# Reshaping a nanobody against UPF0225 protein AMETH_4412

The target is UPF0225 protein AMETH_4412, or possibly one domain of it: MRCPCGSGETYENCCAPLHRGESAAPTAERLMRARFSAFAVGDVGYLLASWHPDTRPATIRLDPDQRWTRLEVLATTGGSPFHTDGTVEFRAHYRTPDGPGSLHEDSEFTRVDGRWVYTRPRRVARRA

The starting binder is a nanobody: EVQLVESGGGVVQPGGSLRLSCAASGFTISDYYLYWYRQAAGIERELIASITSKGNTYYVDSVKGRFTISRDNSENTMYLQMNSLRAEDTGLYYCAASDQSGALGSYSDYYWGQGTLVTVSS

Predicted starting complex, target first:
């Protein structure tokens, strides 16, 4: 199975090791791609573990009728291995029984105990 | 039907203060993440302040120390106290609510208000 994150690698050679905790995302963008893959495969544990503890929801509800199909990274700021903060602006594509759609978000990432985590949306997520 | 209704916008001189309110109906805010966004002319809405269901607050650097977000779960209302207003604070202010942080984790979109206009001018 190709990795949902769009790297061109297989899932097992791309995001699966991150989801199993065998390695950590070195950048905010890498974490965003790993989180998108986790949404696509339904790995709620990885999503909660990679969420800032102050903003993390108690549970995550995934819609079984919605399939994530493609992640489009549009821009980044910061988020390098040497930064403590970063942003990733993206458009995420999906399909439902009613047809395809997408949403847009500019997401903030920070480090907690040396690990990148998703923190909050900065700009509005819009469905198209 | 779910609604968020902003109020409290208006025209104010630089250095002045305004208090915005966001009244929710059709749901209770207690378990929701609440946000204030600002939209200047020709620019996408940008987050300026947020408060989690647990009460943790966040502010962007441009408003930190001047703006205070708060929530009153008993009145089902969120507030934004804006002090030391500047011309660059001019814009349309929206409140928003989500049962989770970010859009990818839930099938539902954010709930949005219609906006209240704040104009800071001499």
């Amino acid at each position: 199975m190709r990795c949902p994150c769009g790297s061109g690698e297989t899932y097992e050679n791309c995001c699966a090791p991150l989801h199993r905790g065998e390695s950590a995302a070195p950048t905010a963008e890498r974490l965003m791609r790993a989180r998108f893959s986790a949404f696509a495969v339904g790995d709620v544990g990885y999503l909660l573990a990679s969420w800032h503890p102050d903003t993390r929801p108690a549970t995550i509800r995934l819609d079984p009728d919605q399939r994530w199909t493609r992640l489009e990274v549009l821009a980044t700021t910061g988020g390098s291995p040497f930064h403590t903060d970063g942003t990733v602006e993206f458009r995420a594509h999906y399909r439902t029984p009613d047809g395809p759609g997408s949403l847009h978000e500019d997401s903030e990432f920070t480090r907690v105990d040396g690990r990148w985590v998703y923190t909050r949306p900065r700009r509005v997520a819009r469905r198209a | 039907e779910v609604q968020l209704v902003e109020s409290g916008g208006g025209v104010v001189q630089p250095g002045g203060s305004l208090r915005l309110s966001c009244a929710a109906s059709g749901f209770t805010i207690s378990d929701y993440y609440l946000y204030w966004y600002r939209q200047a002319a020709g620019i996408e809405r940008e987050l300026i302040a947020s408060i989690t269901s647990k009460g943790n607050t966040y502010y962007v650097d441009s408003v930190k120390g001047r703006f205070t977000i708060s929530r009153d779960n008993s009145e089902n209302t969120m507030y934004l106290q804006m002090n030391s207003l500047r011309a660059e604070d001019t814009g349309l202010y929206y409140c928003a609510a989500s049962d989770q942080s970010g859009a990818l984790g839930s099938y539902s979109d954010y709930y949005w208000g219609q906006g209240t206009l704040v104009t800071v001018s001499s």

The site includes a hydrophobic patch around target F39, W68 and F90, a loop spanning D54 to Q66, and strands carrying E105 and Y118 to V124. Initially, binder L104 in CDR3 sits against the patch, binder D99 forms a salt bridge with target R61, and framework residue L47 pairs its backbone with target R122.

Numbering is sequential along each chain and follows no antibody scheme. All structures and binding effects here are computed predictions, with no experimental measurement behind them.

## 1. S53D

What does an acid at binder position 53 in CDR2 do?

Result: S53D is predicted to be neutral. Neither side chain keeps a steady contact with the target, which may explain the indifference despite some shifts in CDR3. The starting sequence remains the working design.

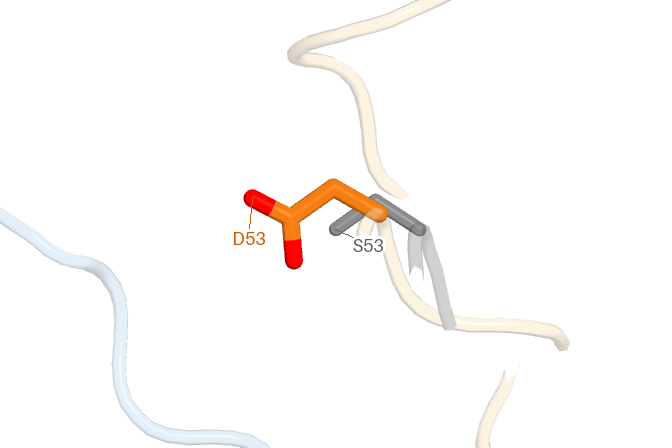
S53D, with the old side chain gray and the new one orange; target residues, blue in close-ups, are too distant to appear. Dashes in these pictures mark polar contacts in a single prediction; some don't hold up in repeat predictions, and the text doesn't count them.

## 2. Y33L, Q100N, S101H, G105Q

What if one CDR1 replacement accompanies three in CDR3?

Result: The set is computed to be unfavorable and is dropped. Binder Y33 had hydrogen-bonded to the backbone of target T55 and R56, which a leucine side chain cannot do. The model cannot place this variant reliably, however, and no single replacement can be blamed.

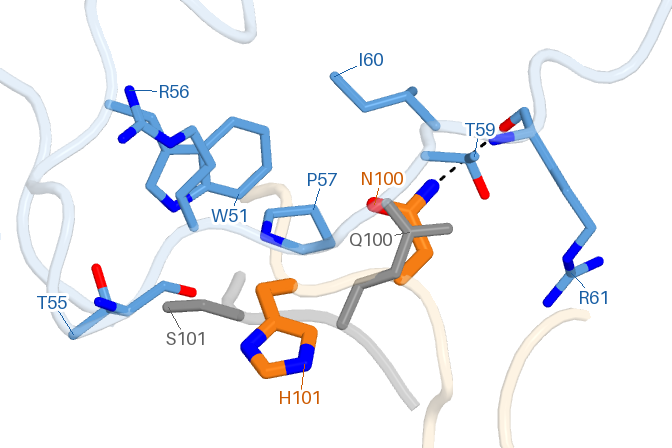
S101H and Q100N near target W51, T55, P57 and I60.

## 3. Y33S, Y58F, G102N, L104H

How does the binder respond to changes in all three CDRs?

Result: They are predicted to be tolerated, with no gain, so the working design stands. Binder S33 loses the tyrosine's contacts, F58 lies against target R120 and R122, and N102 finds no steady partner. Binder H104 meets target F39 and W51. A new contact between binder Y110 and target V124 may help offset losses, including the salt bridge to target R61.

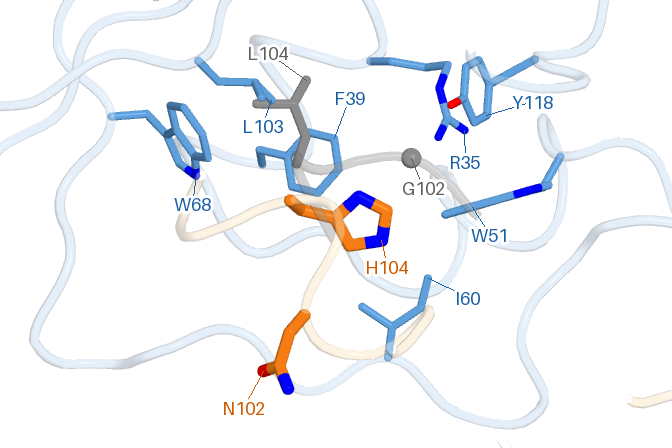
L104H and G102N near target F39, W51, W68 and Y118.

## 4. Y58Q, S101L, G102H, Y107Q

Suppose two binder tyrosines become glutamines while two small CDR3 residues grow?

Result: This combination is expected to reduce affinity and is set aside. Binder Y58 had contacted target R120 and R122, and binder Y107 target Q66. Lost aromatic surface or crowding could matter, but there is no dependable structure to decide between them.

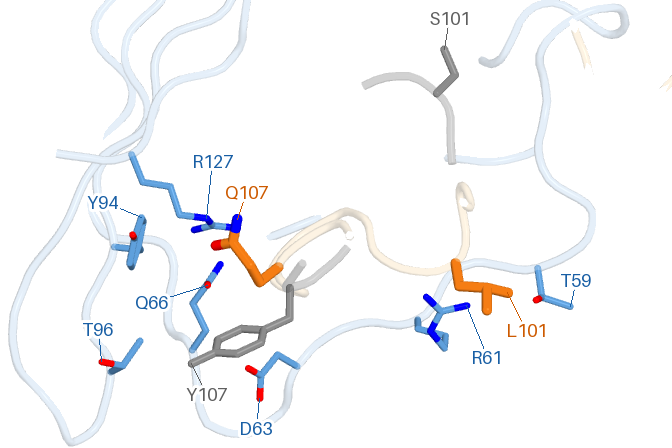
Y107Q and S101L, overlaid on the earlier design's pose, near target R61, Q66 and Y94.

## 5. G105P

What happens when a flexible CDR3 glycine becomes proline?

Result: G105P is predicted to be damaging here, and glycine stays. It only grazes target F39, R61 and L62. Proline restricts the backbone, perhaps in a way this loop cannot accommodate, but the variant's placement is uncertain.

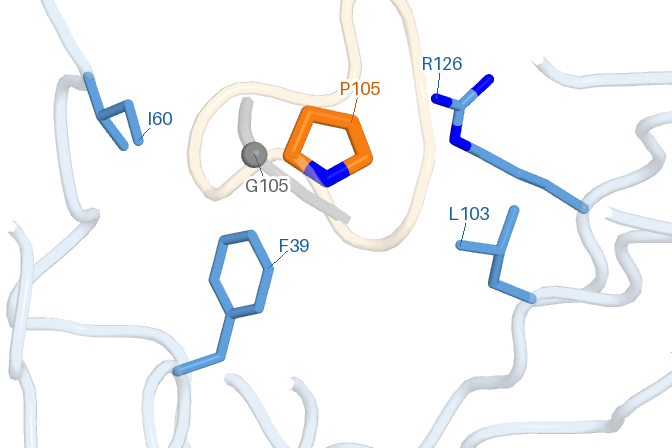
G105P near target F39, I60 and L103.

## 6. S101G

What does removing the side chain at CDR3 position 101 do?

Result: S101G is predicted to be beneficial and enters the working design. Serine had rested against target W51 and T55, whereas glycine just brushes W51, Y118 and P121. Binder Y110 gains contact with target V124. Since local packing decreases, the benefit may come from backbone freedom.

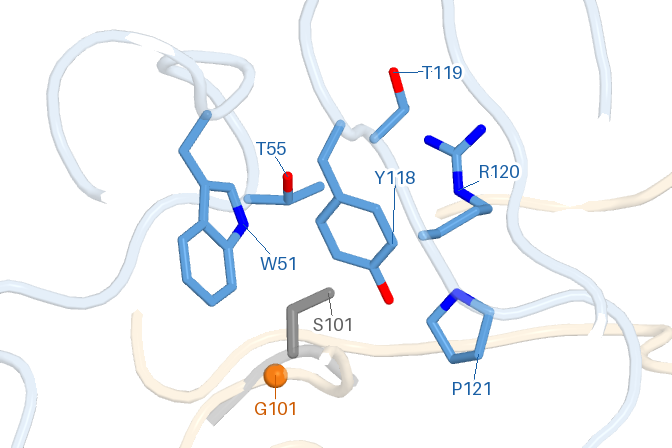
S101G near target W51, T55, Y118 and P121.

## 7. G102V

How does valine fare at the next CDR3 position?

Result: The variant is less likely to bind, by the model, and is discarded. Glycine lightly touches target W51, E105 and Y118. A branched, nonpolar residue may suit this spot poorly, though no reliable pose shows why.

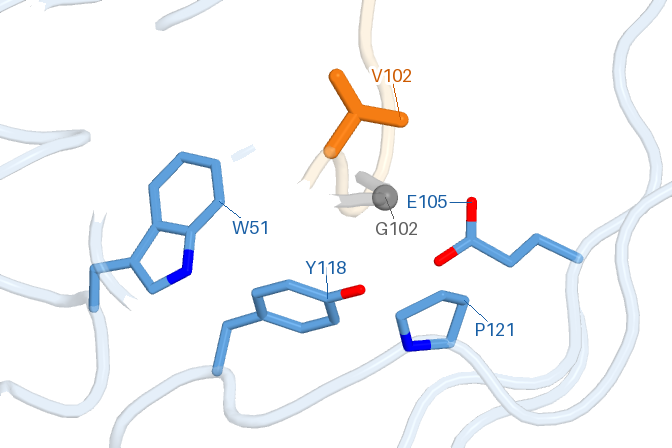
G102V near target W51, E105 and Y118.

## 8. G105K

What about a long, positive side chain at binder position 105?

Result: G105K is computed to be unfavorable and is not kept. Glycine lay near target F39, R61 and W68, while lysine skims L103, E105 and V124 without forming a salt bridge. Binder A103 loses its backbone hydrogen bond to target E105, and two binder tyrosines leave target P121, plausibly explaining the cost.

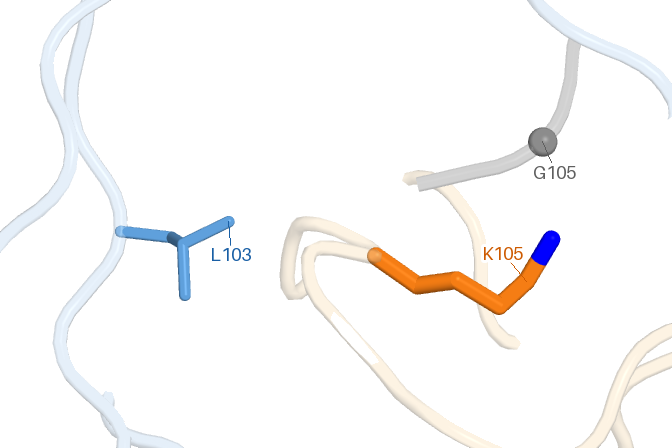
G105K near target L103, with the old binder overlaid on the new pose.

## 9. G105P

What does proline at 105 do in a binder carrying G101?

Result: G105P is now predicted to be strongly advantageous and joins the working design. Its ring packs against target F39, which glycine only grazed. Binder Y107 gains a backbone hydrogen bond to target Q66 and packing with Q66 and Y94. Only S101G separates this variant from that of step 5, so flexibility at 101 may let the loop accommodate rigidity at 105.

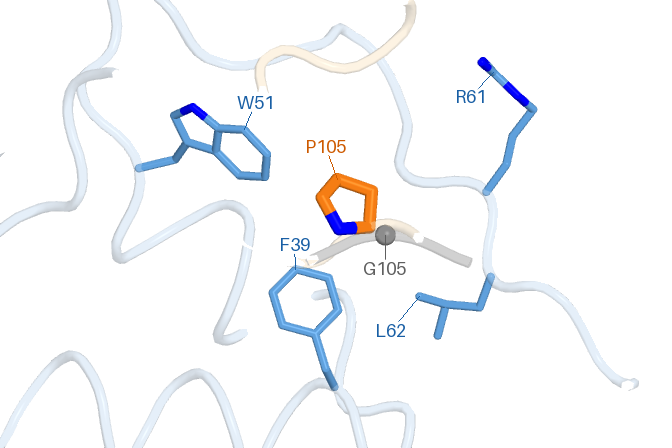
G105P near target F39, W51, R61 and L62.

## 10. G102R

What follows from placing arginine at CDR3 position 102?

Result: G102R is expected to reduce affinity, leaving the working design unchanged. Unlike glycine, arginine forms a salt bridge with target E105, hydrogen-bonds to the H104 backbone and lies against P121 and V124. Yet binder Y107 loses everything it gained in step 9, which may outweigh those attractive contacts.

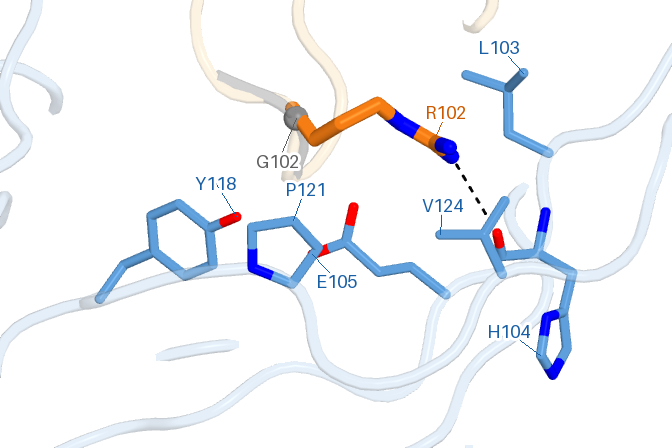
G102R near target H104, E105, P121 and V124.

## 11. Q100Y

How does an aromatic ring serve at CDR3 position 100?

Result: Q100Y is predicted to be strongly deleterious and is not adopted. Tyrosine preserves glutamine's contacts with target R61 and adds P57 and I60. The cost may lie nearby: binder D99 loses its salt bridge to target R61, and binder P105 comes away from target F39.

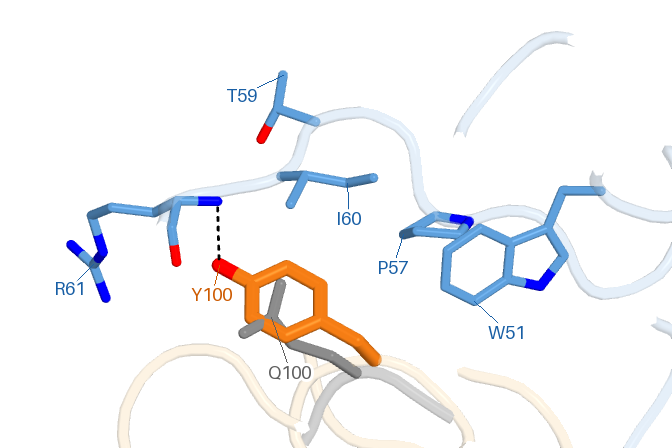
Q100Y near target P57, I60 and R61.

## 12. D99R

What if the charge at CDR3 position 99 is reversed?

Result: D99R is computed to be highly unfavorable, so aspartate stays. The salt bridge to target R61 gives way to two neighboring positive charges, suggesting repulsion. Binder T52 also loses its packing against target T55.

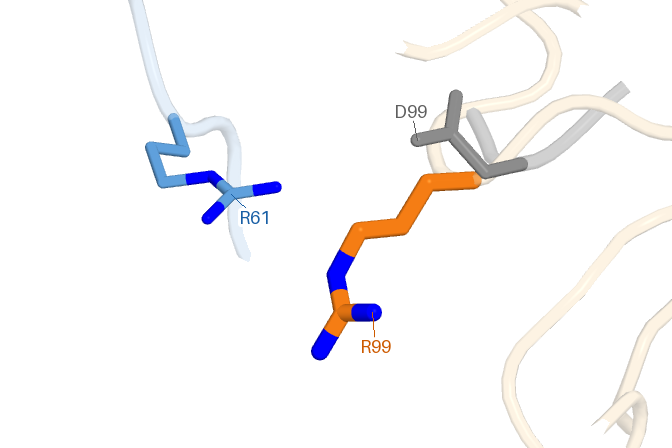
D99R beside target R61.

## 13. Y58W, D99R, Q100Y, G102R

What happens when the previous three replacements are combined with tryptophan in CDR2?

Result: The combination is expected to enhance affinity, and all four enter the working design. Binder W58 covers target R122 as well as R120. Binder R99 has no steady contact, apparently escaping target R61. Binder Y100 lies along target P57, T59 and I60, and binder R102 pairs with target E105 while Y107 keeps its partners. Framework R45 gains a backbone hydrogen bond with target V124.

Three of these replacements were unfavorable alone, so their predicted effects depend on context. Y58W is not tested alone and cannot take sole credit.

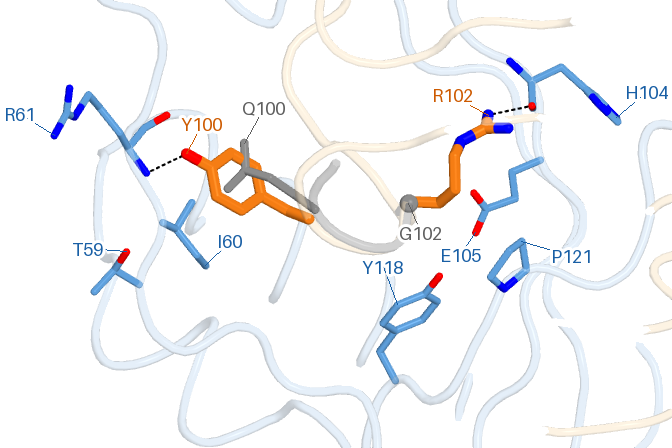
Q100Y and G102R near target I60, R61, H104 and E105.

## 14. Y35M, N56E, Y100E, Y107G

How does the binder fare with three fewer tyrosines and two more acids?

Result: The set is predicted to be severely damaging and is dropped. The rings had met target P121, the P57 to I60 stretch, and Y94, while binder N56 bonded to the target D54 backbone. Losing these supports may be responsible, although the new complex cannot be modelled with confidence.

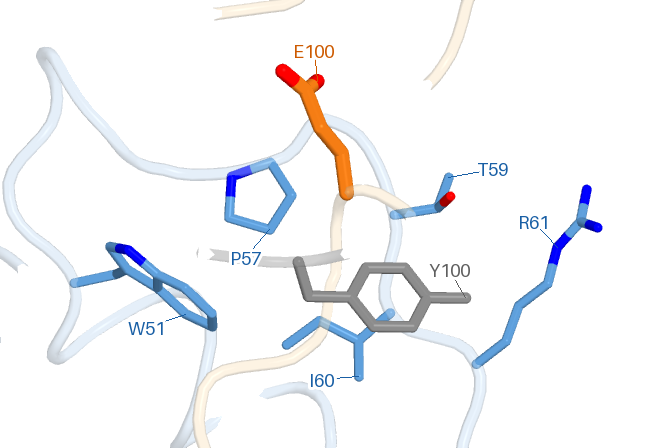
Y100E near target P57, T59, I60 and R61.

## 15. W58A, Y100T, G101Y, S108G

Suppose binder position 101 grows while three others shrink?

Result: This variant is far less likely to bind, by the model, and the working design stands. The rings that met target R120 and I60 are gone, and tyrosine adds bulk where binder G101 bonded through its backbone to target Y118. Without a trustworthy pose, these remain possible causes.

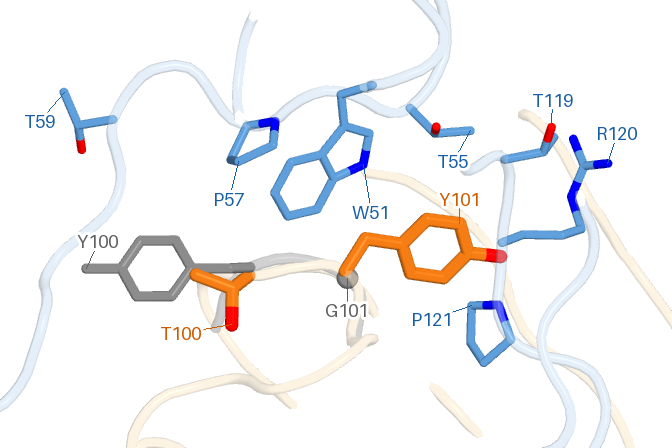
G101Y and Y100T near target W51, T55, P57 and P121.

## 16. T52N, Y100F, G101I, A103I

What does a more hydrophobic CDR3 do alongside asparagine in CDR2?

Result: The changes are computed to be strongly unfavorable and are not retained. Binder G101 and A103 had made backbone hydrogen bonds to target Y118, and isoleucines might obstruct that close approach. Phenylalanine also lacks tyrosine's hydroxyl. No reliable placement emerges to separate these effects.

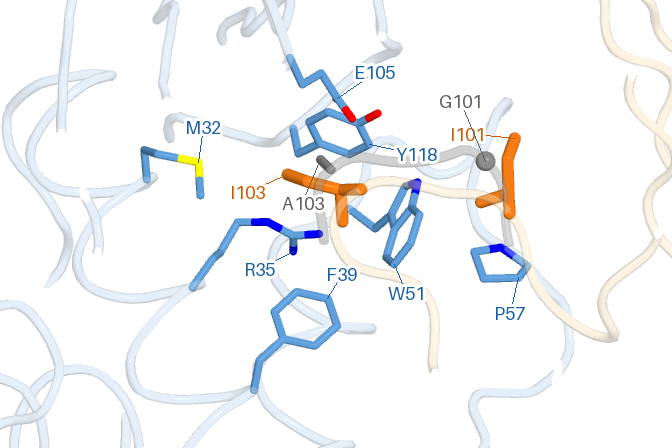
A103I and G101I near target F39, W51, E105 and Y118.

## 17. Y33F, Y100G, R102G, S108D

What if CDR3 takes two glycines and an acid while CDR1 takes phenylalanine?

Result: The set is expected to reduce affinity sharply and is discarded. Binder F33 still touches target T55 and R56 but makes no hydrogen bonds to them. The glycines give up the packing on target I60 and the salt bridge to E105, and binder D108 finds no steady partner. Framework contacts with target V124 are also lost, so the cost may be shared.

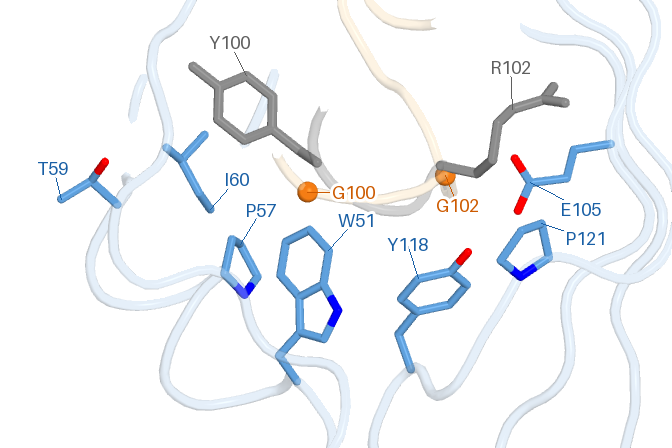
R102G and Y100G near target P57, I60, E105 and P121.

## What the target wants

The best design overall comes from step 13: EVQLVESGGGVVQPGGSLRLSCAASGFTISDYYLYWYRQAAGIERELIASITSKGNTWYVDSVKGRFTISRDNSENTMYLQMNSLRAEDTGLYYCAASRYGRALPSYSDYYWGQGTLVTVSS

It carries Y58W, D99R, Q100Y, S101G, G102R and G105P. Its interface is modelled confidently, and it is predicted to be far more favorable than the start.

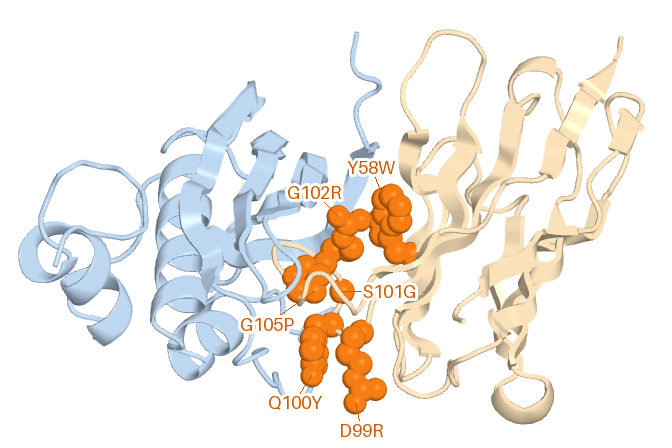
The final complex, with the target pale blue, the binder pale orange and side chains that differ from the start as orange spheres.

The predictions favor a CDR3 that combines glycine at 101 with proline at 105. In the best design, small binder residues G101 and A103 offer their backbones to target Y118, and hydrophobic L104 sits against target M32, F36, F39, W68 and F90, although histidine there is tolerated in one earlier combination.

Binder aromatics surround this center: Y33 at target T55, Y35 at P121, W58 at R120 and R122, Y100 along P57 to I60, and Y107 at Q66 and Y94. Binder R102 complements target E105, while framework R45 and L47 pair their backbones with the target strand.

The predictions argue against valine at binder position 102, lysine at 105, a positive charge close to target R61, and combinations that enlarge 101 or strip several aromatics. They favor R99, Y100 and R102 only as a group with W58, so each replacement is best judged in the sequence that will carry it.